Side-chain swaps in a nanobody against a Cro-like protein

The nanobody covers a mostly helical surface of the Cro-like protein, where leucine, methionine and isoleucine side chains lie near acidic residues and short stretches of loop.

Target sequence: MNVAICDIIDHMSTLRDYIKSQPRKSRKEWADCFGISRPYLYGLMEGTRHPSLDVALRIADITEGAVPVMAWPNLAAVIRAATPTRQPRQPKRKAGVA

Starting nanobody sequence: DVQLVESGGGLVQAGGSLRLSCAASGFDIDDYIMYWGRQAPGKGREWVSFIIVIANIKAYASSVKGRFTISRDNAKNTLYLQMNNLKPEDTALYYCAKSPLYTSPGGGRSWGQGTQVTVSS

This is the structural model for those sequences.
């Protein structure tokens, strides 16, 4: 009954929830993994700080998409406001000759 | 089949310019955050610049801000990096990569094989 791939598709995790779901590491080890200071990491996990876009990208890459850029409400709001139209969720077909 | 193919690297003297290209196939760059990274000899990978393509939001590492410009041509599904006022410390293998904007199955990112930039003093 456990379908890990489907779980990834259906959910974005907060950073806090992602870290809790992983094998135990110290907060220093997590901070080093993401390339940030421990106080910054605590702020991100508590929701008292917002990541810069480069930090959010690094987190998305390291967490393999579990904590994507869109999981951060501040960044999601900025990206949505800058997007000219909503994207369809259907996969795009490669261009072909009619 | 996802492919990222970098080109435009080479040998250039300090103060010179190069334009890198990253031709993407197998996916639409509009659906992704596209970025350039680099790896100098004996150093780890560092990010250089990225663009959230659909939103046209761009960012730069402090070491390249004001000298490098990321751009794209959606019709060609291609990402660019214009590098001006190059310095010897910019010498590195430059690669492009994609990162999902949303959660995706399997989660990973893709890289190209890279293009070498060498800046002589």

All structures and binding effects here are computed rather than measured, so they may be mistaken. Residues are numbered sequentially along each chain, not by an antibody scheme, and CDR1, CDR2 and CDR3 are the binder's variable loops. Each design is made from the template, the best design so far, and compared with it. Swaps are always in the binder.

What does G26->Y do at a CDR1 glycine that has no lasting contact with the target? The swap is predicted to be neutral. The tyrosine finds no steady partner either, which suggests that its ring sits too far from the interface to help. The starting design remains the template.

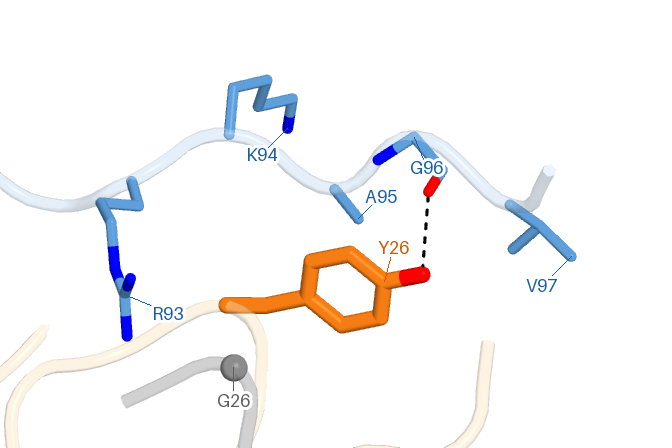
G26->Y is shown with target R93 to V97, with the old residue in gray, the new one in orange and target residues in blue. In every panel, a dashed line is a polar contact in that particular model; the description keeps to bonds found in a majority of the models.

In CDR2, I52 rests against target L53 and I79, and A55 against target A82. How does a design with I52->L and A55->Y fare? It is predicted to be deleterious and is set aside. The variant cannot be placed reliably on the target, so its contacts are unknown. Leucine branches differently from isoleucine, and tyrosine is much larger than alanine, so either could disturb the fit.

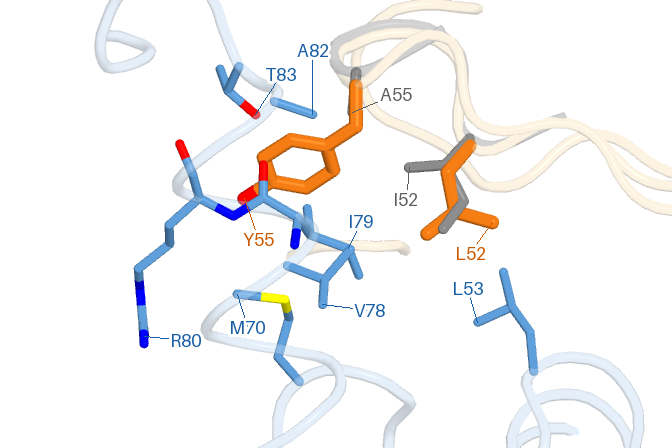
I52->L and A55->Y are laid onto the earlier pose, with target L53, I79 and A82.

What happens when D31->S in CDR1 is paired with P105->L in CDR3, where neither original residue steadily touches the target? The pair is predicted to be neutral, and the template stays. No clear binding arrangement emerges, but the result is consistent with both positions lying outside the main contact surface.

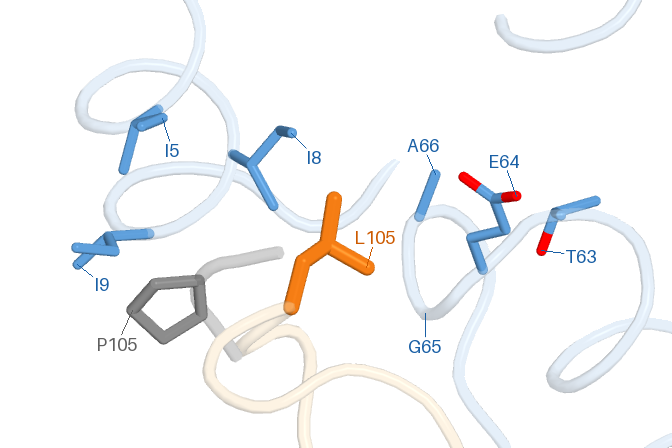
P105->L is laid onto the earlier pose, with target I5, I8, I9 and E64.

Binder I57, in CDR2, lies against target I79 and A82. What is the effect of I57->P? The swap is predicted to be deleterious and is not kept. Its contacts are uncertain. Proline has less reach than isoleucine, restricts the backbone and lacks an amide hydrogen, so it may both reduce nonpolar contact and distort CDR2.

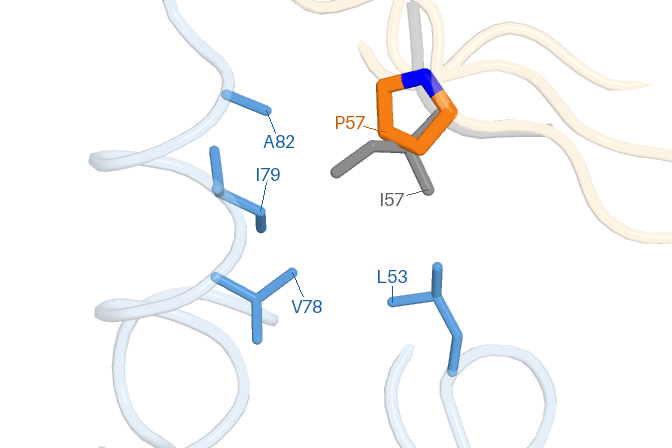
I57->P is laid onto the earlier pose, with target L53, V78, I79 and A82.

In CDR1, I33 contacts target L57 and V69. In CDR3, T103 contacts target I8 and M12 and hydrogen-bonds to the backbone of target G65. What follows from I33->L with T103->P? Together they are predicted to be strongly beneficial, and this design becomes the template.

The binder shifts on the target. Its L33 keeps the contact with target L57, while P103 settles against target P68 and A71. Binder P100 now meets target G65, and binder R109 gains a salt bridge and a backbone-to-backbone hydrogen bond with target E64. In exchange, binder Y35, F50 and R109 lose their packing against target L53, L57 or D61: Y35 with L57, F50 with L53 and R109 with D61. Proline may stiffen CDR3 in a shape that suits this surface, but neither swap is tested alone, so neither can take the credit.

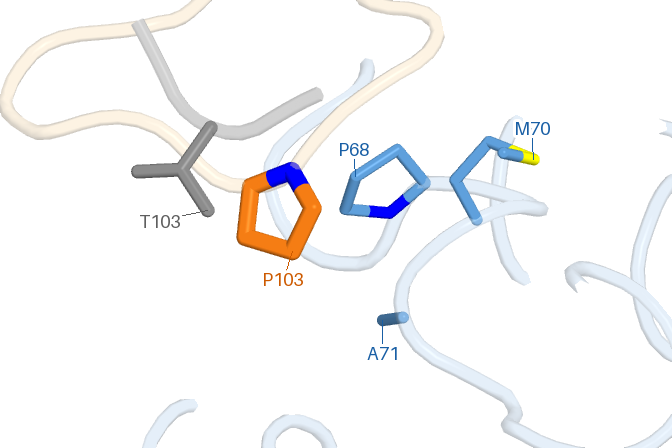
T103->P is shown with target P68, M70 and A71, with the old binder laid onto the new pose.

How much does S99->A matter, given that this CDR3 serine only grazes target A60 and G65? It is predicted to be strongly deleterious, leaving the template as it is. The variant has no dependable pose, and the serine's slight contacts do not explain so large an effect. Since alanine lacks only the hydroxyl, that group may help hold the loop in shape from within.

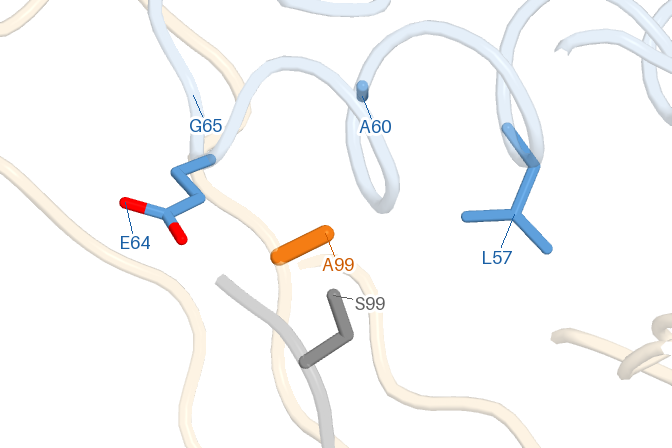
S99->A is shown with target L57, A60, E64 and G65.

Binder Y102, in CDR3, leans on target M70. How does Y102->I compare? This swap is predicted to be strongly deleterious and is dropped. Where the isoleucine would sit is unclear. Methionine often packs well against an aromatic face, which a shorter, branched side chain probably cannot replace just by being hydrophobic.

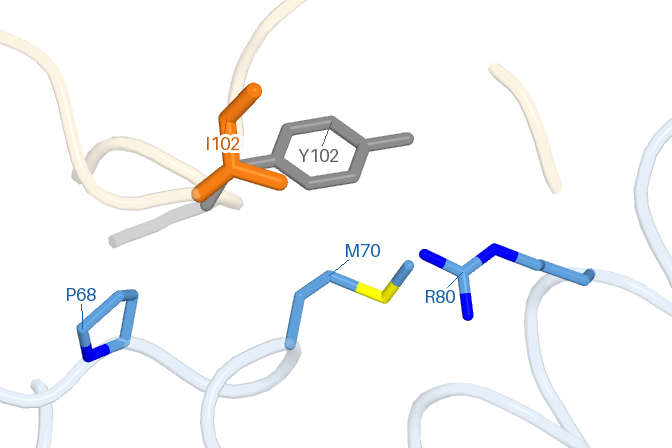
Y102->I is laid onto the earlier pose, with target P68, M70 and R80.

In the template, Y35 of CDR1 hydrogen-bonds to target D61. What does Y35->R do beside this acidic residue? It is predicted to be strongly deleterious, so tyrosine stays. The modelling gives no firm placement, and thus no evidence of a salt bridge. Opposite charges help only when the geometry suits them, and a long, flexible arginine may fit poorly where a rigid ring presents a hydroxyl.

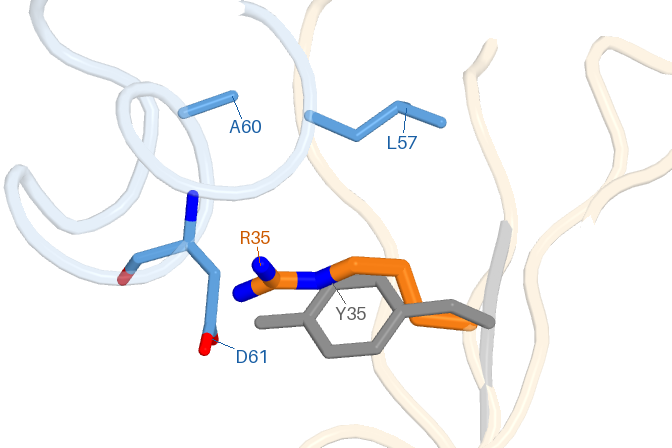
Y35->R is laid onto the earlier pose, with target L57, A60 and D61.

Within CDR3, P100 sits against target G65, and P103 against target P68 and A71. What comes of P100->A with P103->G? The combination is predicted to be strongly deleterious, and both prolines are retained. The new contacts cannot be assigned. Removing the rings takes away nonpolar surface and probably loosens the loop, although each swap's share is unknown.

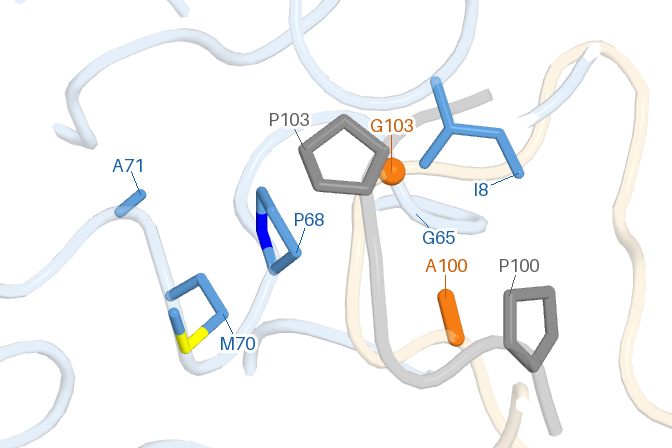
P100->A and P103->G are shown with target G65, P68, M70 and A71.

Binder L101 presses against target M70, and their backbones share a hydrogen bond, while binder S99 lightly brushes target A60 and G65. How does CDR3 respond to S99->G with L101->G? The pair is predicted to be strongly deleterious and is discarded. No trustworthy pose results. Glycine can still form backbone hydrogen bonds, but the leucine's packing surface and the serine's hydroxyl are gone, and a more mobile loop may be harder to align with the target.

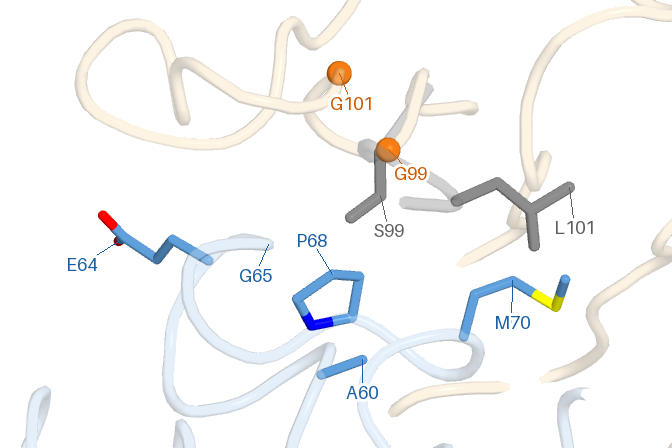
S99->G and L101->G are laid onto the earlier pose, with target A60, G65 and M70.

What about L33->Y with S99->Q, replacing the leucine that meets target L57 and the serine that skims target A60 and G65? This design is predicted to be strongly deleterious, and the template is unchanged. Its contacts are unresolved. The larger side chains may crowd the interface. However, every replacement of binder S99, small or large, appears in a much poorer design, so losing the serine itself may be enough.

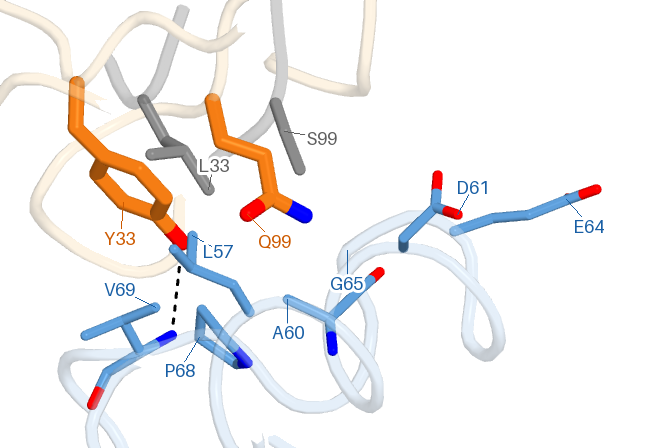
L33->Y and S99->Q are shown with target L57, A60, D61 and G65.

In CDR2, I54 contacts target T83, and in CDR3, G108 just reaches target E64. What is the result of I54->Y with G108->E? The two are predicted to be strongly deleterious and are not carried forward. Without a reliable pose, the cause remains open. The new glutamate could be repelled by target E64 or strain a bend that needs glycine, and the tyrosine could be too bulky.

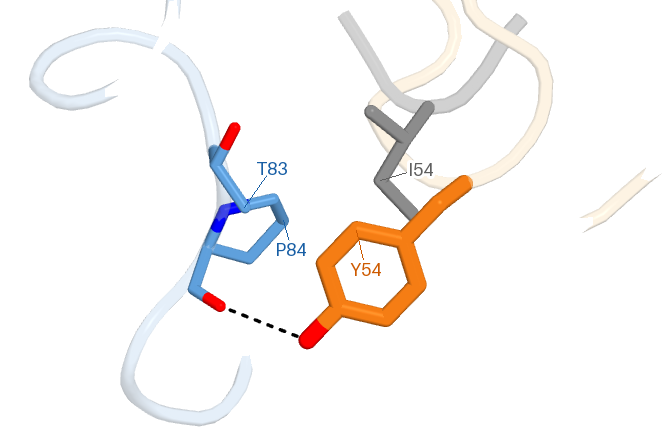
I54->Y is shown with target T83 and P84.

Binder A59, in CDR2, makes only glancing contact with target D54 and L57. What does A59->R bring? The swap is predicted to be beneficial, and this design becomes the template. Binder R59 forms a salt bridge with target D54 and lies against target L57, although binder I57 loses its packing with target I79. Arginine probably suits this spot because its charged tip reaches the acid while its hydrocarbon stem covers the leucine.

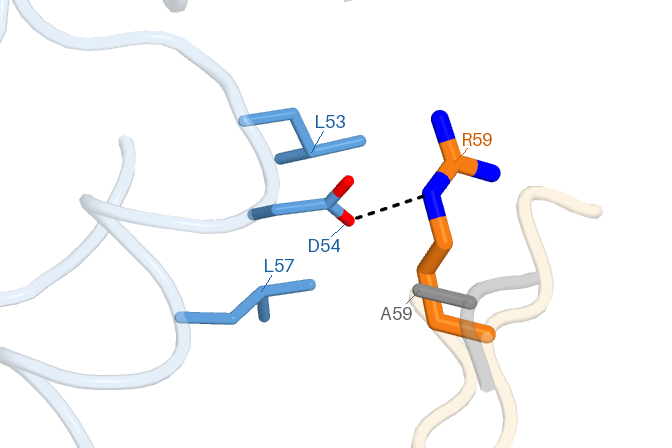
A59->R is shown with target L53, D54 and L57.

How does I52->N affect the new template, where this CDR2 isoleucine rests on target I79? It is predicted to be strongly deleterious, so isoleucine stays. The asparagine only brushes target A82, and the binder moves. Binder L33 trades target L57 for M70, and framework R45 gains packing and a salt bridge with target D61. Meanwhile, binder A55 and R59 lose their packing against target A82 and L57, respectively. A polar amide seems a poor partner for this nonpolar patch, and the new salt bridge does not appear to compensate.

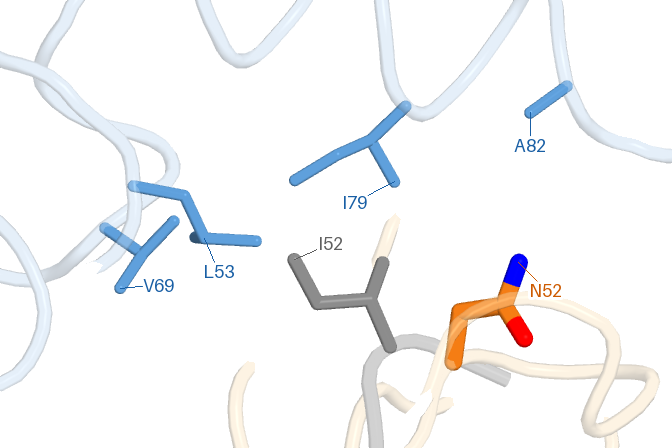
I52->N is shown with target L53, V69, I79 and A82.

Binder F50, in CDR2, covers target L57 and D61, whereas D28, in CDR1, has no regular target partner. Where do D28->I and F50->D leave the design? They are predicted to be strongly deleterious, and neither is kept. The variant's placement is uncertain. Position 50 is the likelier cause, since aspartate removes a ring and brings negative charge near target D61, but the pairing prevents a firm attribution.

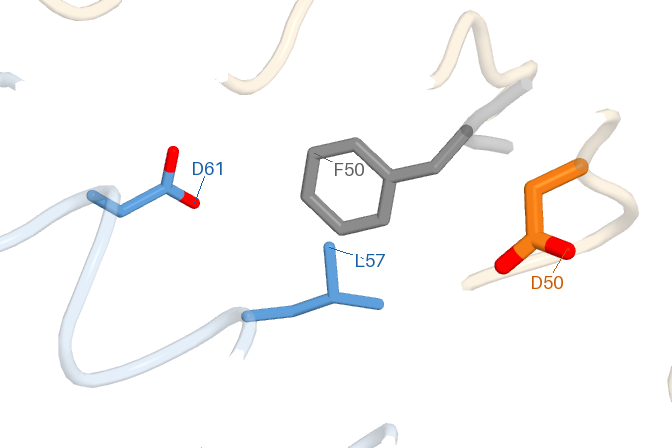
F50->D is shown with target L57 and D61.

In CDR3, R109 forms salt bridges with target D61 and E64, hydrogen-bonds to both their backbones and lies along E64. What does R109->F change? This swap is predicted to be strongly deleterious, and arginine is retained. The new contacts are not established, but phenylalanine can form neither salt bridges nor the side-chain hydrogen bond. The loss probably reflects leaving these acids without their positive partner.

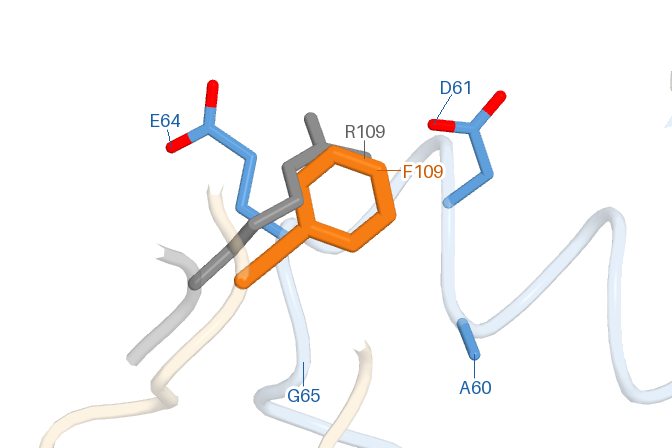
R109->F is shown with target A60, D61, E64 and G65.

Binder D31 has no steady target contact, and binder F50 lies over target L57 and D61. How do D31->E and F50->W fare together? The design is predicted to be strongly deleterious, and the template stands. Tryptophan contacts target L53 and L57 in a shifted pose, while binder R59 loses its packing with target L57, and binder P103 with target M70. The larger ring may displace the binder, though a contribution from D31->E cannot be excluded.

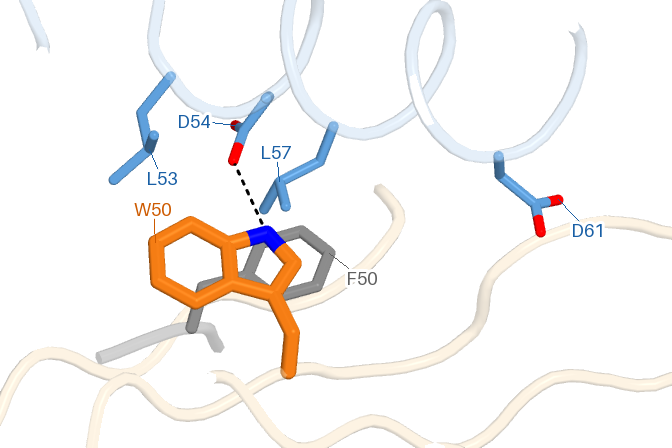
F50->W is shown with target L53, D54, L57 and D61.

What happens with D28->Y and A55->Y, where the CDR1 aspartate lacks a steady target contact and the CDR2 alanine meets target A82? The pair is predicted to be strongly deleterious and is set aside. No convincing pose is found. Both designs containing A55->Y fall below their templates, which suggests little room at this position, although each carries a second swap.

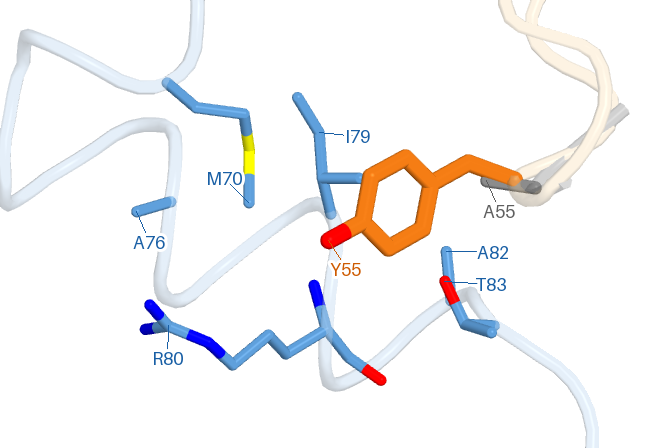
A55->Y is laid onto the earlier pose, with target I79, R80, A82 and T83.

What does Y102->N do where the CDR3 tyrosine rests against target M70? It is predicted to be strongly deleterious, and tyrosine stays. The asparagine's contacts cannot be read with confidence. Since neither nonpolar isoleucine nor polar asparagine substitutes here, the size and flat face of the ring are probably what matter.

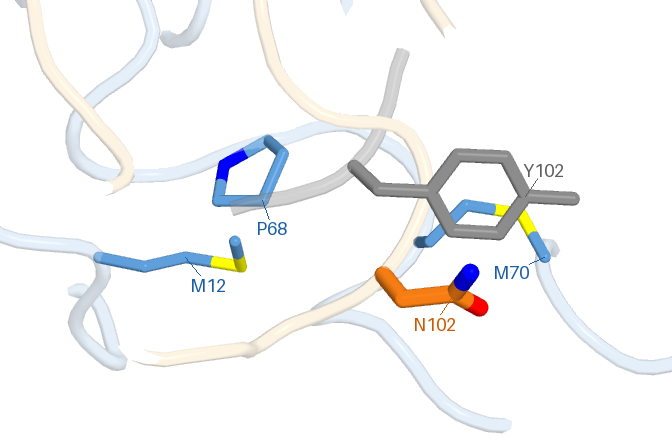
Y102->N is shown with target M12, P68 and M70.

The best design overall carries I33->L, A59->R and T103->P. Together these swaps are predicted to be strongly beneficial relative to the start, and the interface is modelled with moderate confidence.

Final nanobody sequence: DVQLVESGGGLVQAGGSLRLSCAASGFDIDDYLMYWGRQAPGKGREWVSFIIVIANIKRYASSVKGRFTISRDNAKNTLYLQMNNLKPEDTALYYCAKSPLYPSPGGGRSWGQGTQVTVSS

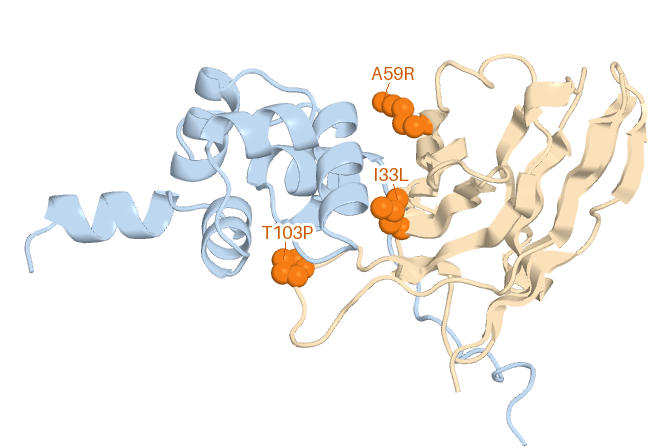
The whole final complex is shown with the target in pale blue, the binder in pale orange and the side chains that differ from the start as orange spheres.

Against this target, the predictions favor closely fitted nonpolar contacts with well-placed positive charges. Around target L57, they favor leucine at binder position 33 and phenylalanine at 50, with tyrosine at 35 hydrogen-bonding to target D61. Arginine suits binder position 59, facing target D54, and position 109, facing target D61 and E64. Target I79, A82 and T83 are matched by the binder's aliphatic I52, small A55 and aliphatic I54. In CDR3, the favored run is S99, P100, L101, Y102 and P103, where serine may support the loop, the prolines fit against the target, and leucine and tyrosine pack against target M70.

The predictions disfavor arginine at binder position 35, a polar amide at 52, proline at 57, and loss of the serine at 99, the ring at 102 or the charge at 109. With less certainty, because the evidence comes from paired swaps, they also disfavor extra glycines in CDR3, acids at 50 or 108, and bulkier rings at 33, 50, 54 or 55.